# Design review of a minibinder for a DUF2017 protein

The target was a DUF2017 domain-containing protein from Actinomycetota, possibly a single domain of the full protein. Its binding site spanned several helices and adjoining loops, with hydrophobic patches set among polar and often acidic residues.

Target sequence: MEIIKLEGGLLSINFDETEKELLNDLTQDLLVKLGNEDPQALIPRLFPDAILNEPDLDSEYRAMTAHQLENSHRKALEALNLLTSEKEISLDDLILVIKGLNIIRLELGEELDIDDDSQSPPADDSNHYRLWIVFQYLGQILSQCIEEFERNF

Starting minibinder, 71 residues: ESESFLYALVKQQVDDYEPVLPGMTDEQLADLIAHLVKQAAAIQSGVSDDMADRVFRRLRDDYRAWIERVR

Predicted structure:
């Protein structure tokens, strides 16, 4: 991925075809999970507790916010899919790309059971090793997007 | 800088809870924000404990002020 600042406050983000395919696959997998009957059970890190230590109140608050959280996640993932094909994007569009990348990393961190900034690789030849490589790669992309965003503000 | 971005990212997450924020106690609000900051910091590079704590305190104070203005 390469980010180039253009005139008029626009940006060019250049993903290669391999990167586009990976991001499209990851976003589609998450969009399927979001469409599930109980997405909170499948992707709990995207639906964190609203209230700690009060489970009945938490359940009520989660019910009041679940639809908004789901729609917010869906919007970011769909924007990420669309914006990987756009040649010129705004800084507002870059924020959506960053949010989408962060959402994907939260899910991968759940799958990999990562609670901190871990650098330890999993076992060889496992599906977890492939997911860990993707997790690290998306971290590099996210870091580049963050640096470009900060450079423009 | 990385601190300003972490603030903006977590703020977007806290905003998803907007329907229930005014009903929270100060402690409940602080606990939610602390959790979201910790979660975001765990998956981002270059976030120190001191940076996360500064972002937490800034977000907590800003949302308290926002709730007061809404009420």
């Amino acid at each position: 991925m390469e980010i180039i600042k253009l005139e008029g406050g626009l940006l060019s983000i250049n993903f290669d075809e391999t990167e586009k395919e990976l991001l499209n696959d990851l976003t589609q997998d998450l969009l399927v999970k979001l469409g599930n009957e109980d997405p909170q059970a499948l992707i709990p890190r995207l639906f964190p507790d609203a209230i700690l230590n009060e489970p009945d109140l938490d359940s009520e608050y989660r019910a009041m916010t679940a639809h908004q959280l789901e729609n917010s996640h869906r919007k970011a993932l769909e924007a990420l899919n669309l914006l990987t094909s756009e040649k010129e994007i705004s800084l507002d569009d870059l924020i959506l790309v960053i949010k989408g990348l962060n959402i994907i990393r939260l899910e991968l961190g759940e799958e990999l059971d990562i609670d901190d900034d871990s650098q330890s690789p999993p076992a060889d030849d496992s599906n977890h090793y492939r997911l860990w490589i993707v997790f690290q790669y998306l971290g590099q992309i996210l870091s580049q997007c963050i640096e470009e965003f900060e450079r423009n503000f | 800088e990385s601190e300003s971005f972490l603030y903006a990212l977590v703020k977007q997450q806290v905003d998803d809870y907007e329907p229930v924020l005014p009903g929270m106690t100060d402690e409940q609000l602080a606990d939610l924000i602390a959790h979201l900051v910790k979660q975001a910091a765990a998956i981002q590079s270059g976030v120190s404990d001191d940076m996360a704590d500064r972002v937490f305190r800034r977000l907590r104070d800003d949302y308290r002020a926002w709730i007061e203005r809404v009420r």

The binder met this site mainly through its first two helices. Each variant was made from, and compared with, the best design up to that point, called the template. All structures and all changes in binding came from computation, and none was checked by experiment.

## The target's loops and the surface around Tyr61

Replacing alanine 42 with lysine, late in helix 2, left predicted binding unchanged. Alanine had grazed the target's Asp115, Asp116 and Asp117, and lysine made only slight contact with the latter two. Despite the complementary charge, no salt bridge formed, and the template kept alanine.

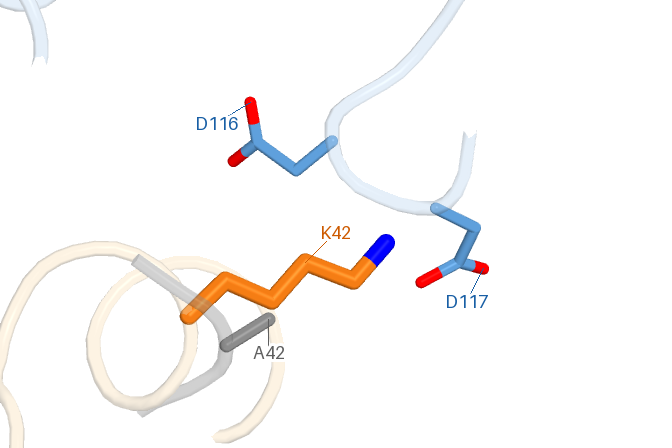
Alanine 42 (gray) to lysine (orange) near target Asp116 and Asp117 (blue), with the old binder laid onto the new pose. Throughout, dashed lines are the polar contacts of just the one model drawn; the description keeps to bonds found in a majority of the models.

Changing tyrosine 17 to lysine in helix 1, together with glutamine 28 to leucine in helix 2, gave a far poorer predicted binder. Tyr17 had lain against target Pro48, Ala50 and Leu69 and hydrogen-bonded to the Pro48 backbone, while Gln28 had rested on target Ile51. The variant could not be placed reliably on the target. Putting a charge into the ring's nonpolar surroundings was a plausible cause, but neither replacement was tested alone.

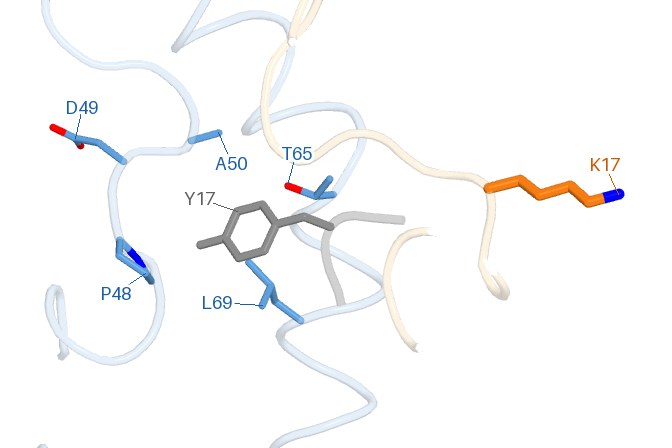
Tyrosine 17 to lysine, laid onto the earlier design's pose, with target Pro48, Ala50 and Leu69.

With glycine 23 changed to aspartate, at the end of helix 1, the modelled interaction stayed about the same. The glycine backbone had hydrogen-bonded to target Tyr61, whereas aspartate only brushed that residue, suggesting that the bond was dispensable.

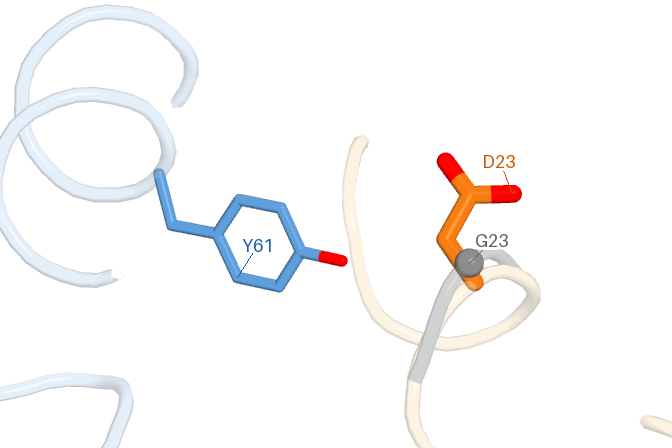
Glycine 23 to aspartate beside target Tyr61.

Methionine 24 to phenylalanine, in the loop between the helices, was neither favored nor disfavored by the calculation. Both side chains sat against target Ala50, Ile51 and Tyr61, so this patch seemed to accept a flexible hydrophobe or a ring equally. The starting design remained the template.

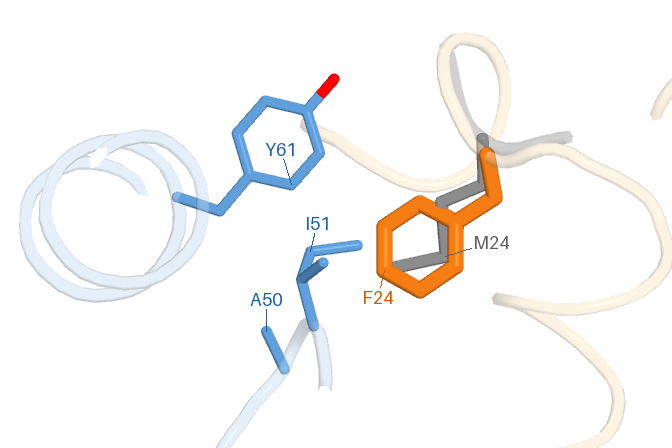
Methionine 24 to phenylalanine with target Ala50, Ile51 and Tyr61.

Leucine 32 to phenylalanine, in helix 2, improved predicted binding and gave a new template. Leucine had scarcely reached target Asp49 and Ala50, but the ring settled against both. The pose also shifted: binder Phe5 moved from target Ile98 to Leu142 and Ser143, and binder Ala8 met target Ile146. The gain may have come from better coverage of the loop, from the repositioning, or from both.

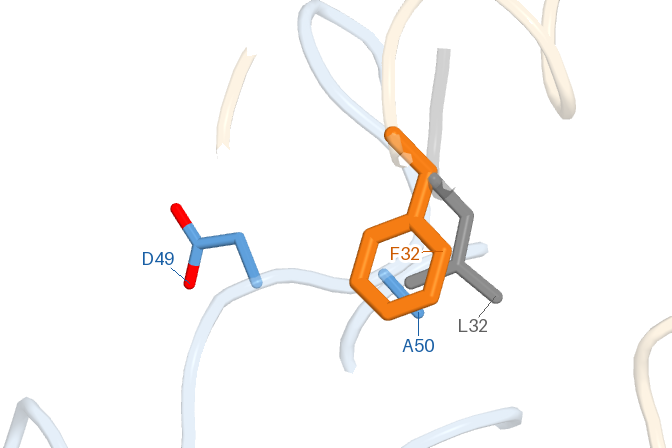
Leucine 32 to phenylalanine with target Asp49 and Ala50.

The modelled interaction got weaker on changing phenylalanine 32 to tryptophan. The indole hydrogen-bonded to the backbone of target Asp49 and still met Ala50, but packing against Asp49 was lost, and binder Met24 no longer lay against Ala50. The larger ring probably disturbed the local fit by more than a hydrogen bond could repay.

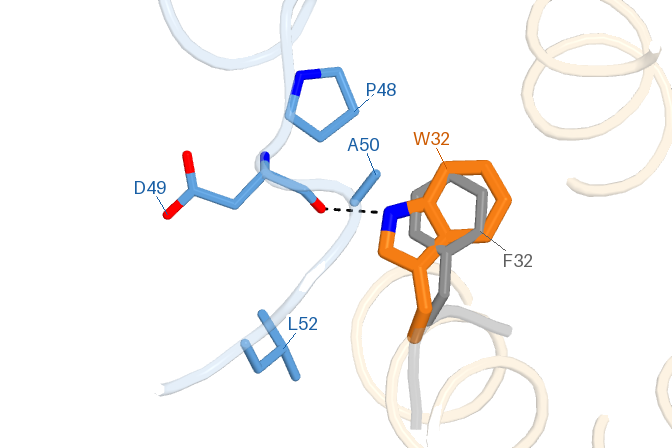
Phenylalanine 32 to tryptophan with target Pro48, Asp49, Ala50 and Leu52.

A variant combining serine 4 to asparagine and glycine 23 to tyrosine, at opposite ends of helix 1, was predicted to bind about as well as the template. Asn4 lost serine's faint contact with target Glu150. Tyr23 kept the backbone hydrogen bond to target Tyr61, but its ring added no packing. Neither replacement was retained.

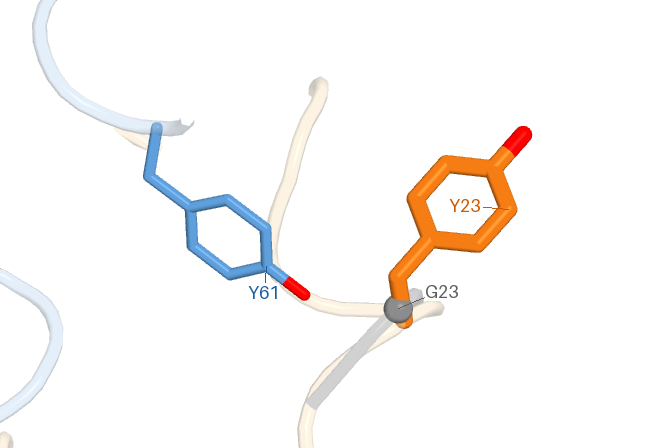
Glycine 23 to tyrosine beside target Tyr61.

Phenylalanine 32 to isoleucine reduced predicted binding. Isoleucine reached target Ala50 but not Asp49, and several contacts elsewhere reverted to the starting arrangement, including that of binder Phe5 with target Ile98. With leucine, isoleucine and tryptophan all behind phenylalanine, this position appeared to suit a flat ring of moderate size.

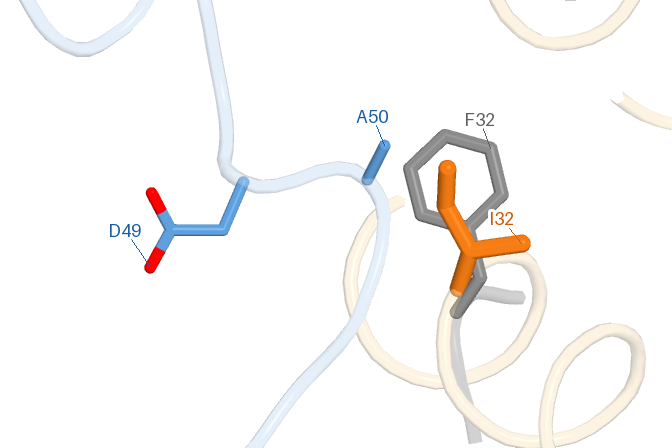
Phenylalanine 32 to isoleucine with target Asp49 and Ala50.

## The binder's amino terminus and the end of helix 2

Glutamate 1 to methionine, at the binder's amino terminus, made a better predicted binder and was carried forward. Neither residue had a persistent contact with the target, so local packing did not explain the result. Elsewhere, binder Gln39 and Ile43 gained contact with target Leu106 and Arg105, respectively, while helix 1 lost some packing around target Leu142 and Ile146. Removing a negative charge near an acidic target may have helped.

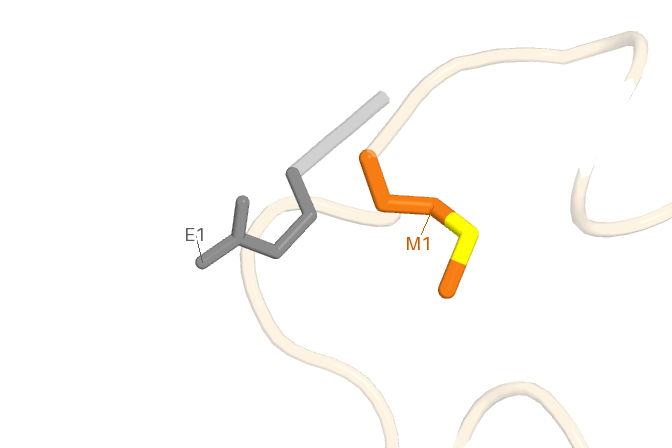
Glutamate 1 to methionine, with no target residue close enough to be drawn.

Predicted binding was unchanged by glutamine 44 to aspartate, in the loop after helix 2. Hydrogen bonds to target Asn102 and Arg105 gave way to a salt bridge with Arg105. This looked like an even exchange of polar interactions, and glutamine stayed.

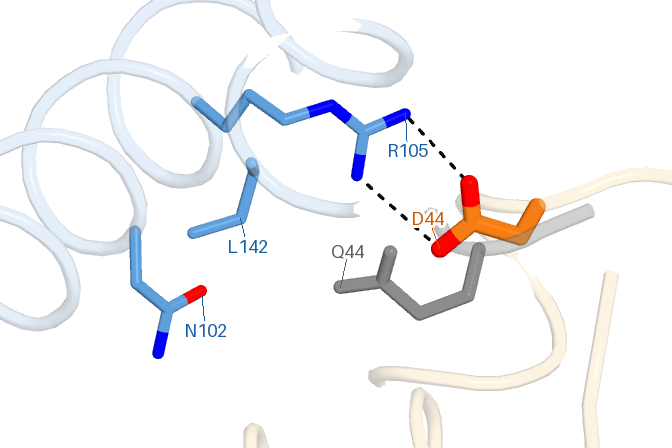
Glutamine 44 to aspartate with target Asn102, Arg105 and Leu142.

Glutamine 39 to valine, in helix 2, made no appreciable difference to the modelled interaction. Valine still leaned on target Arg45 but gave up glutamine's hydrogen bond to that residue's backbone and its contact with Leu106. The reach and polarity of glutamine therefore seemed optional, though the template kept it.

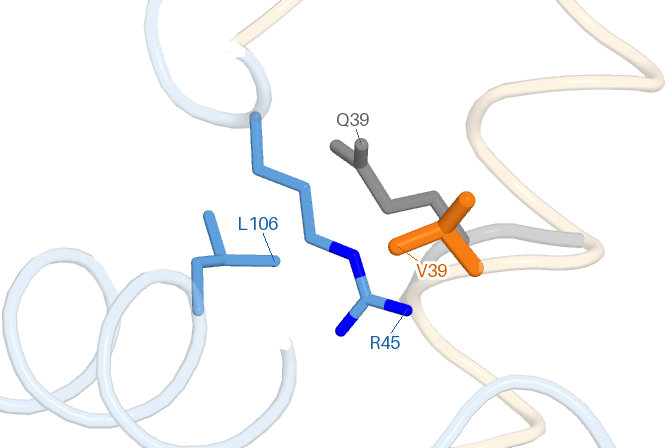
Glutamine 39 to valine with target Arg45 and Leu106.

The calculation was indifferent to serine 2 to threonine, just ahead of helix 1. Serine had hydrogen-bonded to target Glu150, while threonine, despite its own hydroxyl, made no lasting contact. A bond at a flexible chain end competes with water and may have been worth little. Serine remained.

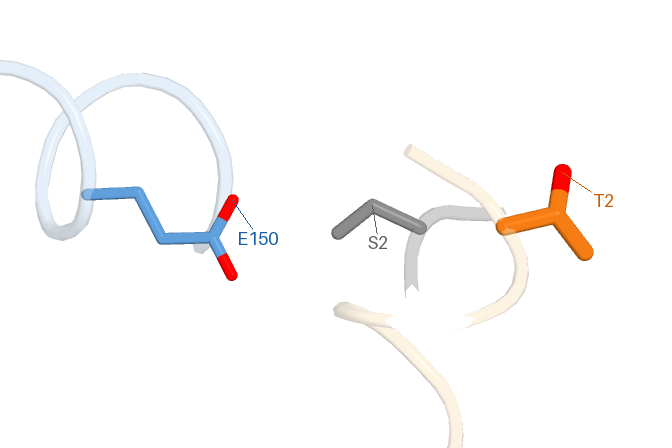
Serine 2 to threonine with target Glu150.

Replacing phenylalanine 5 with glycine, early in helix 1, made the modelled interaction much stronger, and this variant became the template. The ring had lain against target Leu142 and Ile146. In its absence, the Gly5 backbone and binder Ser4 hydrogen-bonded to target Glu150, while binder Met1 took over Ile146 and binder Leu9 took over Leu142. Farther away, hydrogen bonds to target Gln119 and Arg105 were lost.

Glycine usually costs helix stability and offers no side chain to bury. Here the bulky ring had probably held the helix off the target, and its removal let neighboring residues fit more closely.

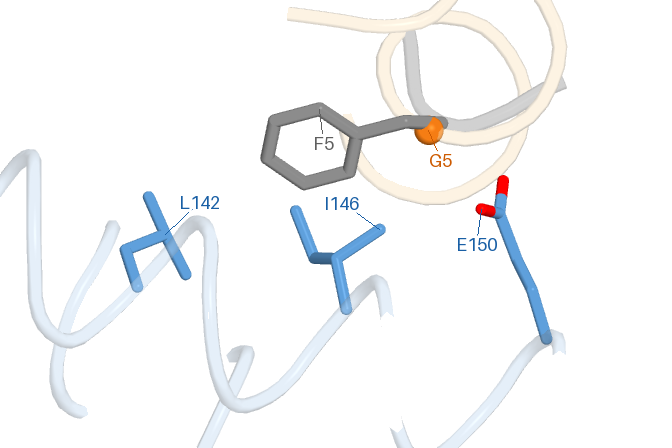
Phenylalanine 5 to glycine with target Leu142, Ile146 and Glu150.

## Along the binding faces of both helices

Aspartate 31 to methionine, in helix 2, left predicted binding where it was. Aspartate had only skimmed target Leu52, whereas methionine lay along Leu52 and Asn53. The added contact may have been too exposed to contribute much, and the replacement was not kept.

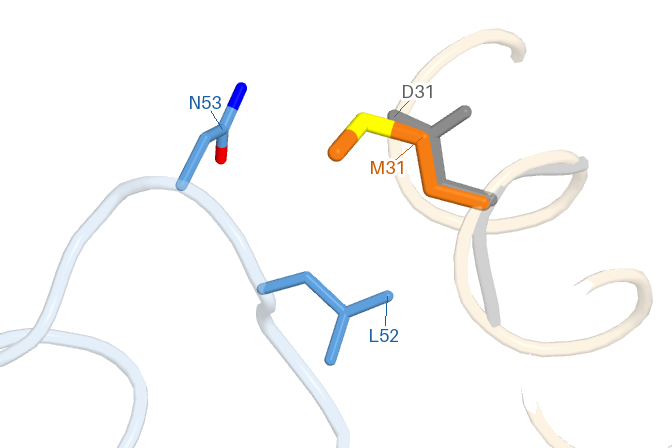
Aspartate 31 to methionine with target Leu52 and Asn53.

Serine 4 to alanine gave an equivalent predicted binder, so the template stood. The hydrogen bond to target Glu150 disappeared, leaving a glancing contact. This suggested that the serine's bond was not the main source of the gain from Gly5, although alanine's preference for helices could have masked a small loss.

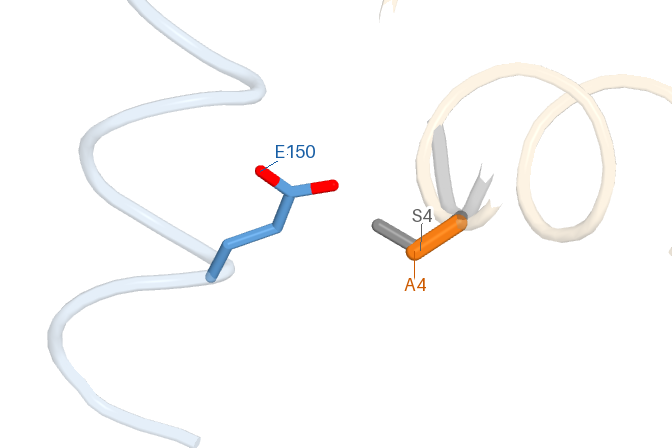
Serine 4 to alanine with target Glu150.

After tyrosine 17 was changed to phenylalanine, the modelled interaction held steady. The ring stayed against target Pro48, Ala50 and Leu69 without the hydrogen bond to the Pro48 backbone. Nonpolar packing thus appeared to matter more here than the hydroxyl. Tyrosine remained in the template.

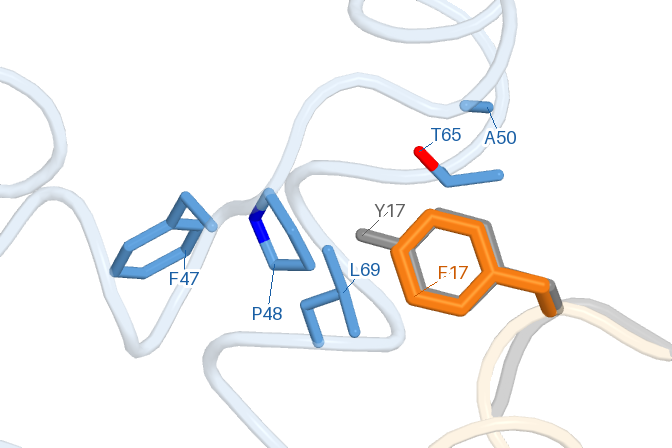
Tyrosine 17 to phenylalanine with target Pro48, Ala50 and Leu69.

Alanine 8 to leucine in helix 1, combined with isoleucine 43 to leucine in helix 2, was favored by the calculation, and both entered the template. Ala8 had lacked a stable contact, whereas Leu8 reached a hydrophobic patch of target Ile95, Ile98 and Phe149. Leu43 kept the backbone hydrogen bond to target Arg105 and the contacts with Leu106 and Phe135, but its side chain exchanged Arg105 for Ile114. Both replacements plausibly improved the nonpolar fit, and their contributions could not be separated.

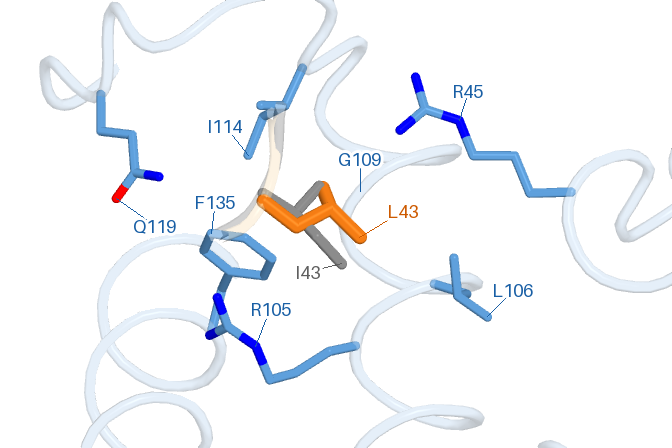
Isoleucine 43 to leucine with target Arg105, Leu106, Ile114 and Phe135.

Tyrosine 17 to histidine did not noticeably alter predicted binding and was not adopted. Histidine held on to target Pro48 and Leu69 but lost Ala50, Thr65 and the hydrogen bond to the Pro48 backbone. A smaller, more polar ring apparently sufficed.

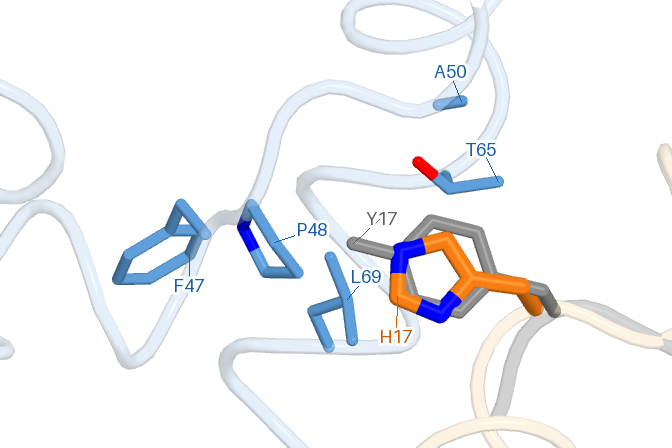
Tyrosine 17 to histidine with target Pro48, Ala50, Thr65 and Leu69.

Methionine 1 to valine produced a predicted binder on a par with the template, which kept methionine. Methionine had rested on target Ile146, which the shorter valine hardly reached. That tolerance fitted the idea that the earlier gain at this position came from losing glutamate more than from methionine itself.

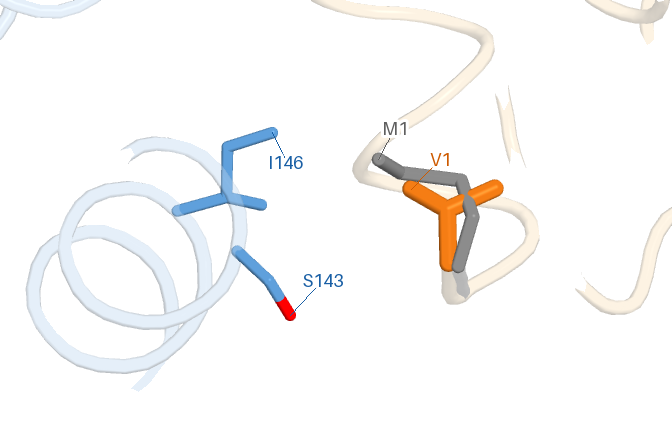
Methionine 1 to valine with target Ser143 and Ile146.

## The interface as a whole

The best design overall carried glutamate 1 to methionine, phenylalanine 5 to glycine, alanine 8 to leucine, leucine 32 to phenylalanine and isoleucine 43 to leucine. It was a far better predicted binder than the starting design, and its interface was modelled with confidence.

Final sequence: MSESGLYLLVKQQVDDYEPVLPGMTDEQLADFIAHLVKQAAALQSGVSDDMADRVFRRLRDDYRAWIERVR

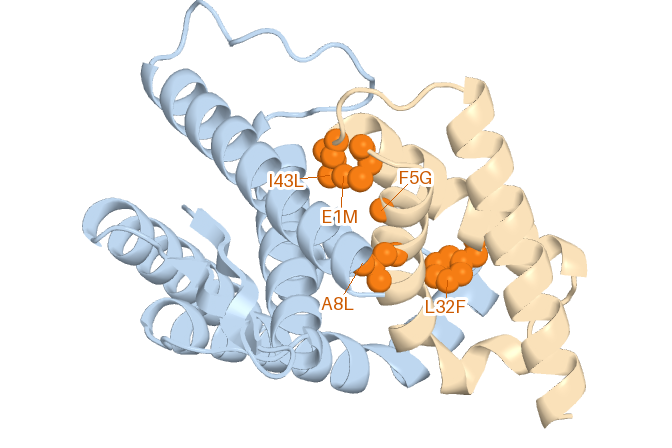
The final complex, with the target pale blue, the binder pale orange and the side chains that differ from the start as orange spheres.

The predictions favored hydrophobic side chains sized to each part of this target. At binder position 32, that meant phenylalanine against target Asp49 and Ala50. Leucines at 8 and 43 were favored as a pair, the first facing target Ile95, Ile98 and Phe149, and the second facing Leu106, Ile114 and Phe135. Position 17 accepted each ring tried against target Pro48 and Leu69, and position 24 accepted methionine or phenylalanine. Position 5 did much better with glycine, though other small residues went untested, and position 1 did well with an uncharged, nonpolar residue. Binder Leu9, Gln12, Asp16, Val20 and Leu36 also lined the modelled interface but were never varied.

The calculation disfavored a bulky ring at 5, glutamate at 1, aliphatic or oversized residues at 32, and lysine at 17 combined with leucine at 28. The replacements tried at 2, 4, 23, 31, 39, 42 and 44 made little difference, so predicted binding appeared to depend more on close nonpolar fit than on individual hydrogen bonds or salt bridges.